# Minibinder mutants against an acyl carrier protein from Actinomycetes

Target sequence: MTIADIIKDILVTKLYVESSPDEIALDDHFHRDLGVDSLGFVELRYQVEEKFGISVSDDDFNPENFMSIGTLVAYIEKAQTAAVPAVK

Starting minibinder: QSSASSAASAFYKFFSSLFIFMKKNKKLLKILLAYYRKLLRRRRLLKKLVAAGGEEAAEELEEIEEELEEFMEEVEEMIEEDAEEAEEEEEQQ

Predicted complex (target, then binder):
């Protein structure tokens, strides 16, 4: 499963967005397009931490990272790389 | 161009207001999130029962959806109030 697939699963199974996983695109904005509300973003933060084994700091919990599925994928990729040293 | 700038600005303000609320209300946030999860789980279970033909569940589903809407309206009001208070404090400094 890709990072995007896992995020879509969170949206459907934990946040219960109306769209099916097949209807959700990387360019979809969480708030504007998928209807994620304030508490939904808090839940999304916790689910990202749990599913990907990363810590989303207060500095990283921001509109640039949490704007769309694509931006969140890019953030998670970077955070997972930072947790495993590049020289490895 | 102006419309795209306004949409991006609105999302940034939405998220900023949320962040202010989270920093100020850590204990309350945990309580609110627990209730939010309860309502979402209940709604999911009721939607499954309605799909299976449960007429009583359909009425309860409508009640849960109304309760969730009212709950989030109250949460958004709390968030807006904290954001307004923070803006007023900055203007006074």
């Amino acid at each position: 499963m890709t990072i995007a697939d896992i995020i879509k699963d969170i949206l459907v199974t934990k946040l219960y967005v109306e769209s099916s996983p097949d209807e959700i695109a990387l360019d979809d904005h969480f708030h504007r397009d998928l209807g994620v509300d304030s508490l939904g973003f808090v839940e999304l933060r916790y689910q990202v931490e749990e599913k990907f084994g990363i810590s989303v700091s207060d500095d990283d919990f921001n509109p640039e990272n949490f704007m769309s599925i694509g931006t969140l994928v890019a953030y998670i990729e970077k955070a997972q790389t930072a947790a495993v040293p590049a020289v490895k | 161009q102006s419309s795209a700038s306004s949409a991006a600005s609105a999302f940034y303000k939405f998220f900023s207001s949320l962040f202010i609320f989270m920093k100020k209300n850590k204990k309350l946030l945990k309580i609110l999130l627990a209730y939010y999860r309860k309502l979402l789980r209940r709604r999911r279970l009721l939607k499954k029962l309605v799909a299976a033909g449960g007429e009583e569940a359909a009425e309860e589903l409508e009640e849960i959806e109304e309760e969730l809407e009212e709950f989030m309206e109250e949460v958004e009001e709390m968030i807006e109030e904290d954001a307004e208070e923070a803006e007023e404090e900055e203007e006074q400094q």

All structures and binding effects described here were predicted, not measured.

## F11N/F19Y

F11N/F19Y was predicted to destabilize the complex. In the binder's first helix, Phe11 had packed against target His31, Phe41, Pro63 and Met67, whereas the small, polar Asn11 only grazed Pro63. Tyr19 kept the contact with target Asp58, so the lost hydrophobic packing seemed the likelier cause. The starting sequence remained the working design.

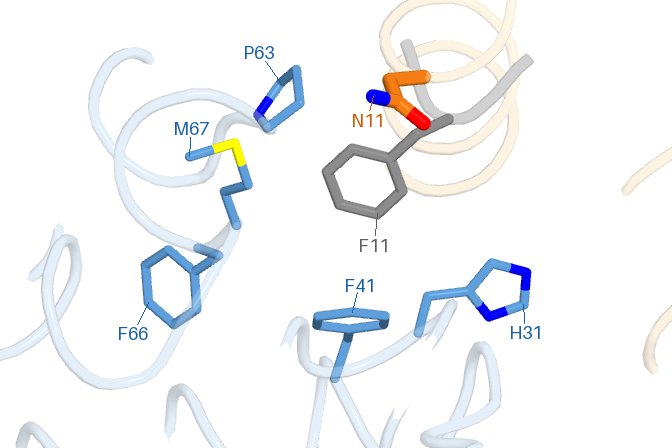
F11N beside target His31, Phe41, Pro63, Phe66 and Met67, with the old side chain gray, the new orange and the target's residues blue. Only one of the repeated predictions is pictured each time, with dashes for its possible hydrogen bonds; only those that persist from model to model count as bonds in the text.

## F19M/K47R

Predicted affinity was essentially unchanged by F19M/K47R. Met19 left target Asp58 and only brushed Phe61. In the second helix, Arg47 lacked the salt bridge from Lys47 to target Glu18, and binder Lys23 also lost its bridge to Asp58. Neither ion pair appeared essential.

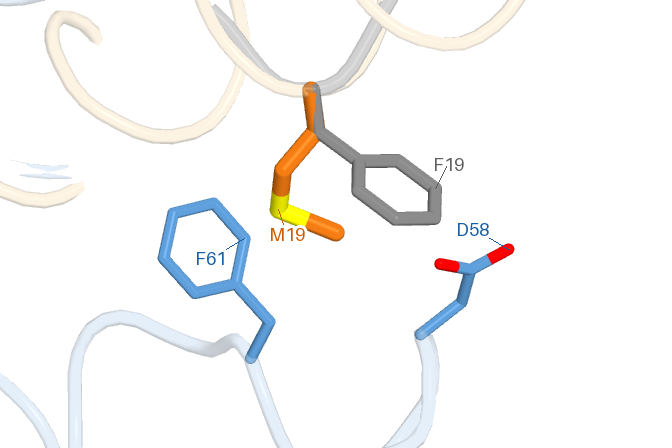
F19M with target Asp58 and Phe61.

## F14L/L33S

The F14L/L33S mutant was less likely to bind, by the model. Leu14 kept target His31 and Phe41 but lost Ser38. Leu33 had packed on target Val42 and Tyr46, while Ser33 made only glancing contacts. Both swaps removed nonpolar bulk, which may explain the decline.

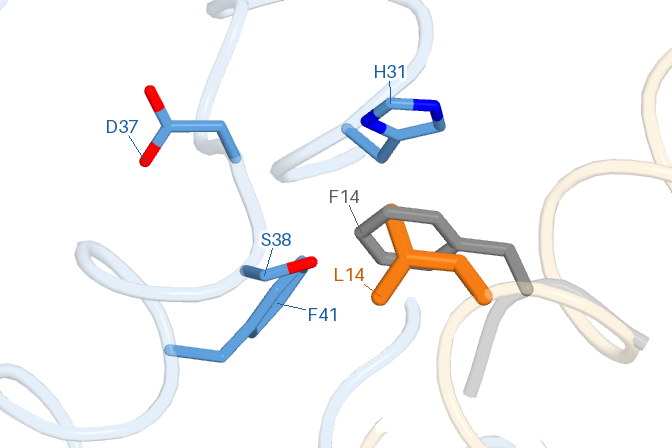
F14L with target His31, Asp37, Ser38 and Phe41.

## F15M/M22Q

F15M/M22Q was expected to hurt binding. Met15 retained most of the phenylalanine's contacts along target Phe41 and the Phe61–Pro63 stretch, but missed Phe66. Gln22 traded packing on target Val42 for hydrogen bonds to Arg45 and Asp58, which may have been poor compensation for the hydrophobic contact.

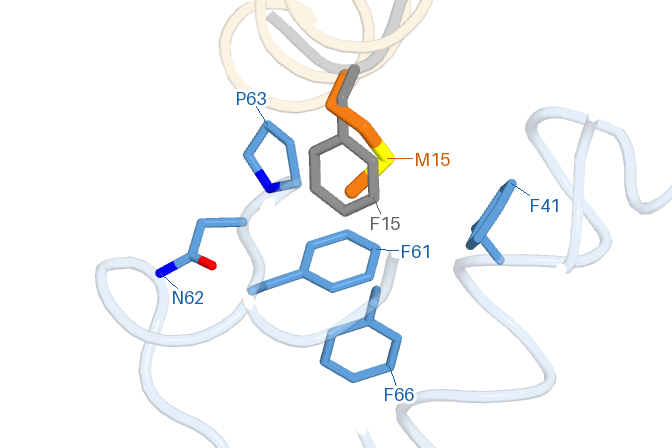
F15M with target Phe41, Phe61, Asn62, Pro63 and Phe66.

## R44K/V75I

R44K/V75I was predicted to leave the complex about as stable as before. Both swaps preserved the chemistry and the contacts: Lys44 still lay against target Tyr16, and Ile75, in the third helix, still packed on target Leu39.

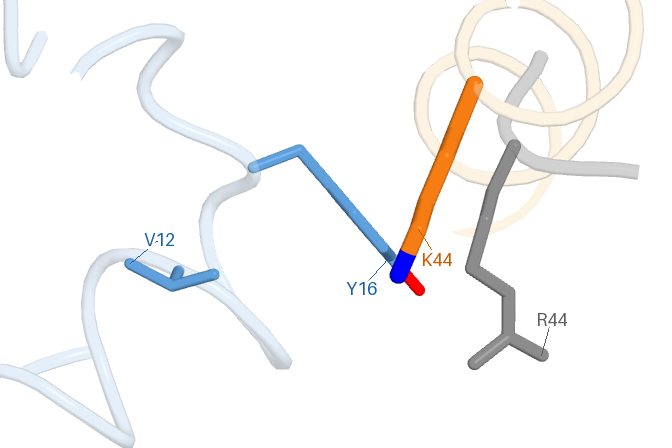
R44K with target Val12 and Tyr16.

## F11A/M22V

Predicted affinity decreased with F11A/M22V. Ala11 made no lasting contact in the patch that Phe11 had covered, and Val22 barely reached target Val42 and Phe61. Both replacements were nonpolar, suggesting that reach mattered as well as hydrophobicity at one or both sites.

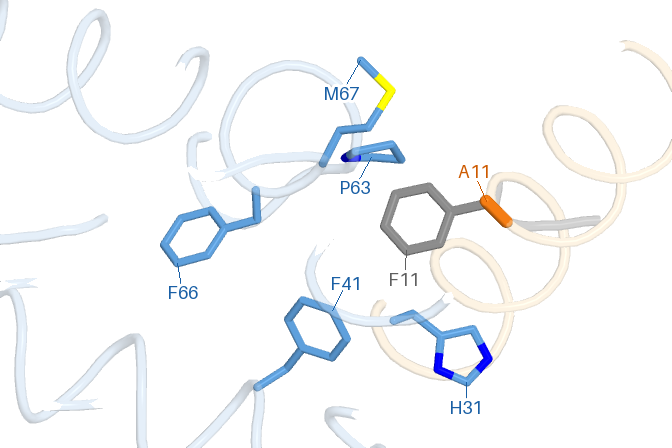
F11A with target His31, Phe41, Pro63, Phe66 and Met67.

## F15Y/R37N

The F15Y/R37N mutant was far less likely to bind, by the model. Tyr15 lost target Phe61 and Phe66, perhaps because its hydroxyl fitted poorly among those rings. In the second helix, the short, neutral Asn37 could not replace the salt bridge from Arg37 to target Glu43. Either swap could have dominated.

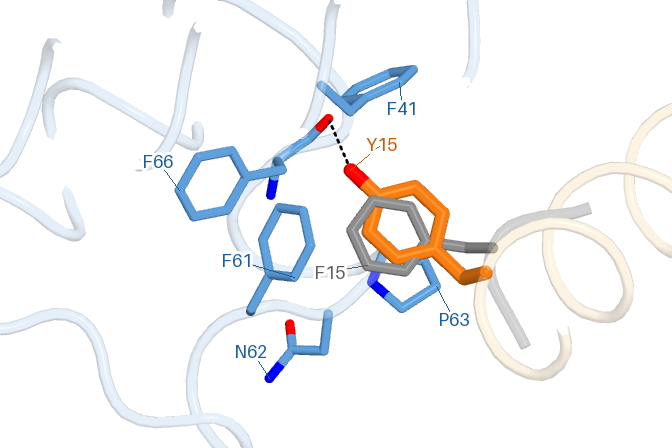
F15Y with target Phe41, Phe61, Asn62, Pro63 and Phe66.

## L18Y/M22F

L18Y/M22F was predicted to destabilize the complex severely. Leu18 and Met22 had both packed on target Phe61, but their aromatic replacements met Leu39 instead, and position 22 also left Val42. Binder Phe11, Tyr12 and Phe14 shed contacts too, suggesting that the bulkier pair unseated the first helix.

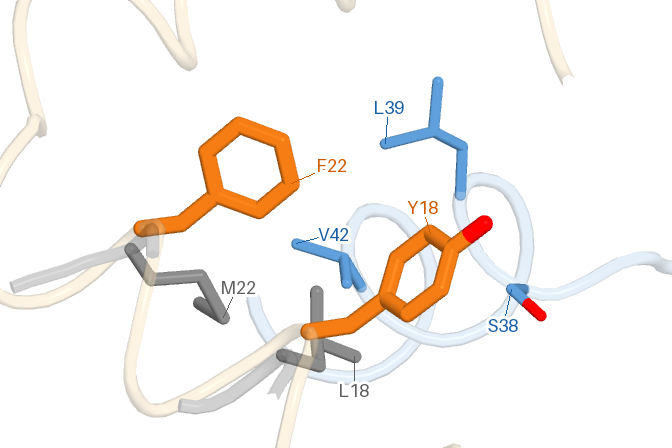
L18Y/M22F with target Ser38, Leu39 and Val42, the old binder laid onto the new pose.

## F15V/R37Q

F15V/R37Q was expected to hurt binding. Val15 lost target Asn62, Pro63 and Phe66, and the binder shifted, taking its Phe11 away from target Pro63 and Met67. Gln37 replaced the salt bridge with hydrogen bonds to target Glu43 and the Lys14 backbone. Valine may have been too short to anchor the helix, though the lost charge could also have mattered.

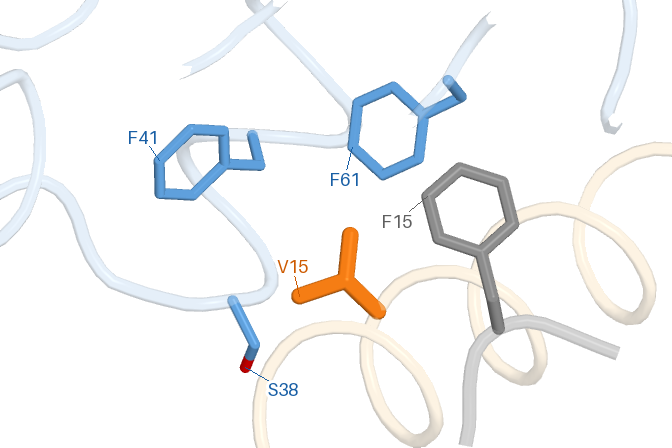
F15V with target Ser38, Phe41 and Phe61, the old binder laid onto the new pose.

## F14M/Y36H

The F14M/Y36H mutant was about as likely to bind as the working design, by the model. Met14 kept target Ser38 and Phe41 but lost His31. In the second helix, His36 preserved the tyrosine's hydrogen bond to target Asp37 and its packing on Leu39, while giving up Gly40. The retained contacts may have been the important ones.

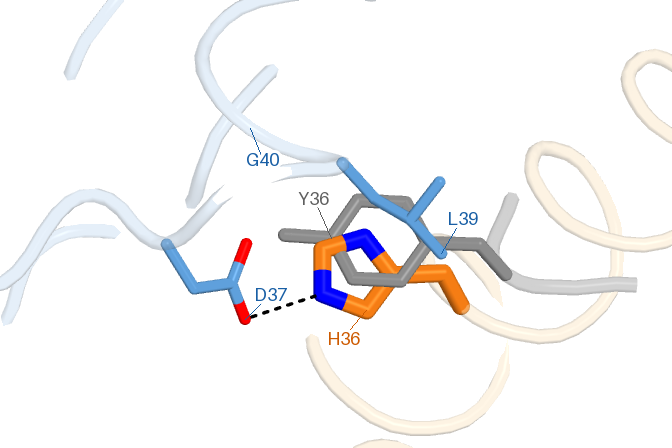
Y36H with target Asp37, Leu39 and Gly40.

## F71E/I79F

Predicted affinity decreased sharply with F71E/I79F. In the third helix, Phe71 had packed on target Leu39, but Glu71 made no steady contact. Phe79 gained packing on target Ser38, which Ile79 had only skimmed. Placing a charge beside the hydrophobic Leu39 was a plausible cause, although the swaps were not separated.

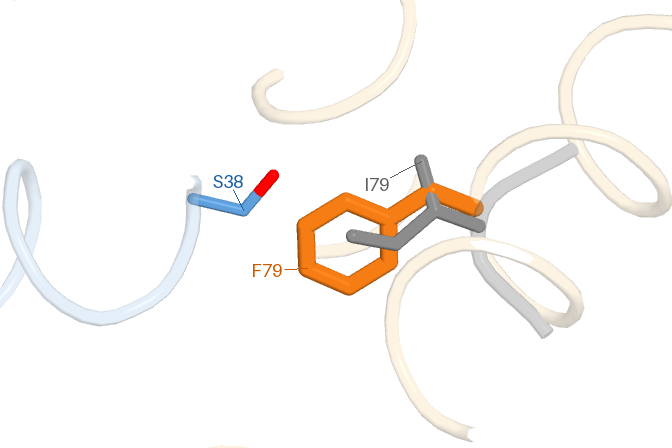
I79F with target Ser38.

## F15M/F19V

F15M/F19V was predicted to stabilize the complex. This time Met15 kept all the phenylalanine's contacts, including target Phe66, and Val19 reached target Phe61 as well as Asp58. Binder Leu18 gained target Val42, and binder Met22 gained Arg45 and Tyr46, as if slimmer side chains had let the helix settle. The contrast with F15M/M22Q suggested that the effect of Met15 depended on its neighbors. This mutant became the working design.

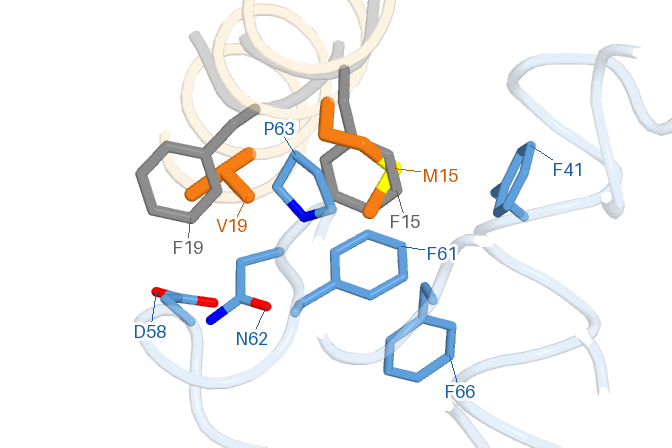
F15M/F19V with target Phe41, Asp58, Phe61, Asn62, Pro63 and Phe66.

## L33V/I79V

L33V/I79V was expected to hurt binding. Val33 packed on target Leu39, Val42 and Glu43 but lost Tyr46, and Val79 no longer skimmed Ser38. Binder Phe11 also lost target His31 and Met67. As serine at position 33 had missed Tyr46 too, leucine's length may have mattered.

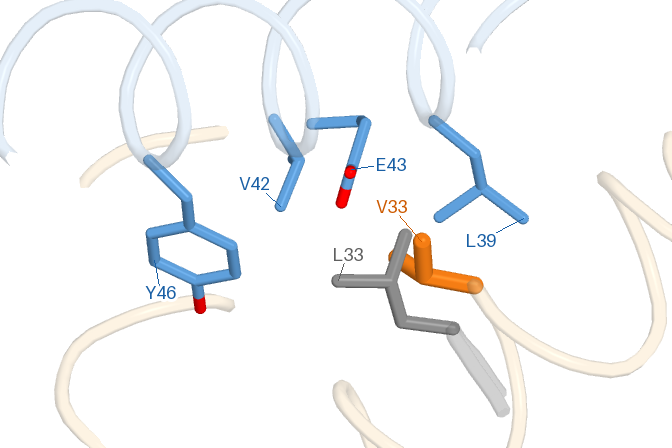
L33V with target Leu39, Val42, Glu43 and Tyr46.

## M15G/K23L

With M15G/K23L, predicted affinity decreased. Gly15 retained only a faint contact with target Phe61, and the uncharged Leu23 scarcely met Asp58, against which Lys23 had rested. Glycine probably left the hydrophobic site empty, and it also tends to weaken helices.

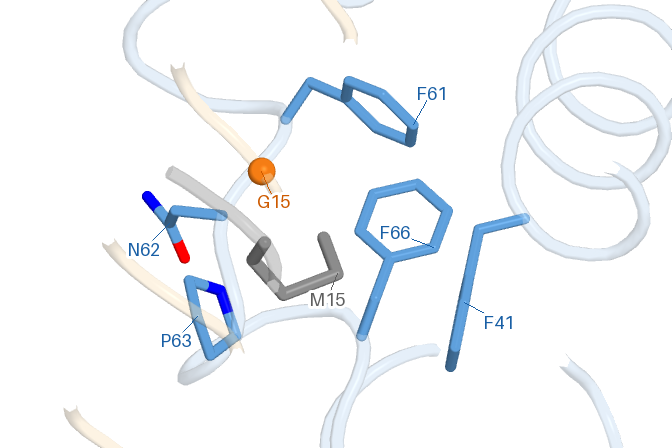
M15G with target Phe41, Phe61, Asn62, Pro63 and Phe66.

## K23R/Y36H

The K23R/Y36H mutant was more likely to bind, by the model. Arg23 formed a salt bridge with target Asp58, where Lys23 had merely packed in the working design. His36 again held target Asp37 and Leu39 while releasing Gly40. Binder Arg44 gained packing and a backbone hydrogen bond at target Val12, though binder Met15 lost Phe41. Since F14M/Y36H had been neutral, the arginine swap may have contributed more, but it was never tested alone. Both swaps entered the working design.

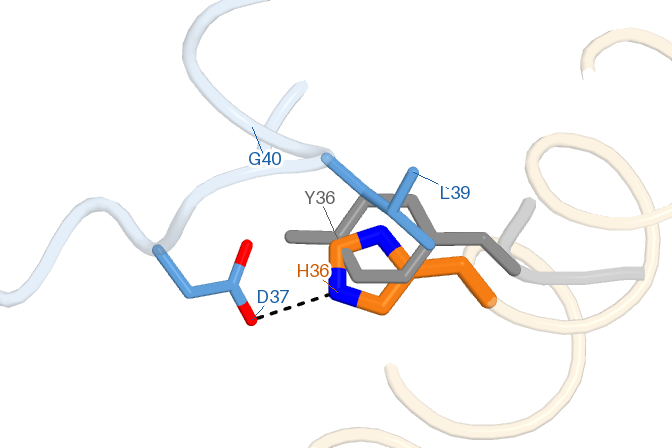
Y36H with target Asp37, Leu39 and Gly40.

## Y12F/R44A

Y12F/R44A was predicted to destabilize the complex. Phe12 packed on target Pro63 just as Tyr12 had. Ala44 still touched target Tyr16 but lost the arginine's packing on Val12 and its hydrogen bonds to the Val12 and Val17 backbone, making this swap the likelier cause.

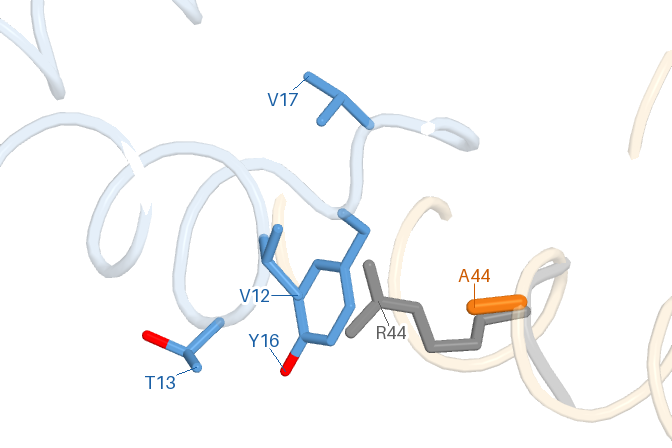
R44A with target Val12, Thr13, Tyr16 and Val17.

## R44E/M72F

R44E/M72F was expected to hurt binding greatly. Glu44 kept target Tyr16 but lost the backbone hydrogen bonds, and its negative charge may have been unwelcome near target Glu18. In the third helix, Phe72 kept target Asp37 but lost the methionine's packing on Leu39, so both swaps could have contributed.

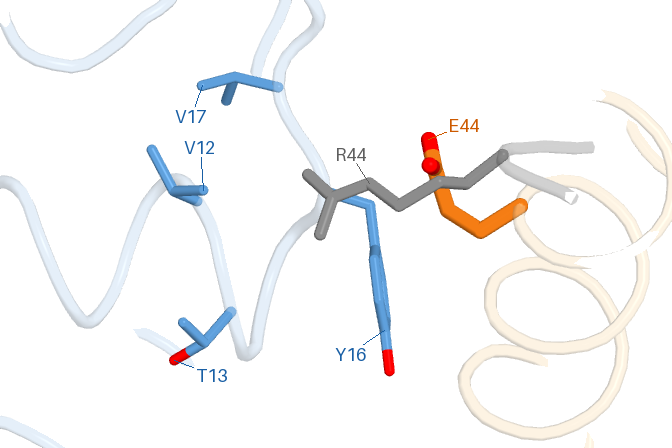
R44E with target Val12, Thr13, Tyr16 and Val17.

## F15M/F19V/K23R/Y36H together

The best design carried these four swaps. Its predicted affinity was higher than that of the starting minibinder, and its interface was modelled with confidence.

Final sequence: QSSASSAASAFYKFMSSLVIFMRKNKKLLKILLAYHRKLLRRRRLLKKLVAAGGEEAAEELEEIEEELEEFMEEVEEMIEEDAEEAEEEEEQQ

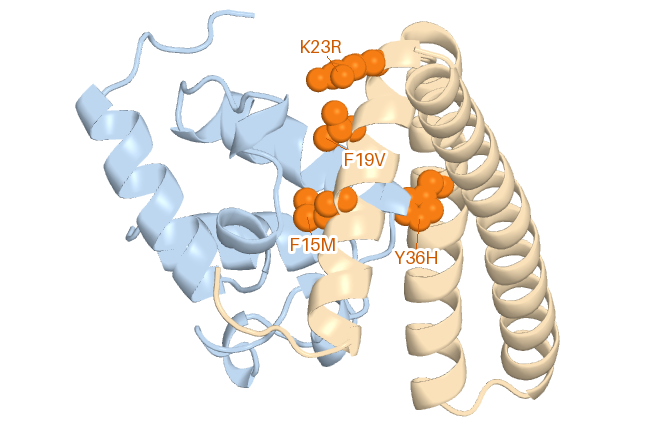
The whole final complex, with the target pale blue, the binder pale orange and the side chains that differ from the start as orange spheres.

## What the target wants from a binder

Because swaps came in pairs, preferences at single positions remained inferences. The predictions favored a hydrophobic first helix covering target Phe41, Val42, Phe61, Pro63, Phe66 and Met67. That meant a large ring at binder position 11, methionine at 15 paired with valine at 19, leucine at 18 and a long, flexible methionine at 22. Binder Leu33 extended this surface to target Tyr46, while binder Phe71, Met72 and Val75 supplied nonpolar cover for target Leu39.

Around that core, the predictions favored arginines at binder positions 23 and 37, opposite target Asp58 and Glu43. They also favored a basic residue at 44, beside target Tyr16, and histidine or tyrosine at 36 to hydrogen-bond with target Asp37.

The changes to avoid, going by the predictions, were small side chains at binder positions 11, 15, 22, 33 and 44, and glutamine at 22. The steepest predicted losses came with aromatic rings at both 18 and 22, tyrosine at 15 combined with asparagine at 37, and the mutants carrying glutamate at 44 or 71.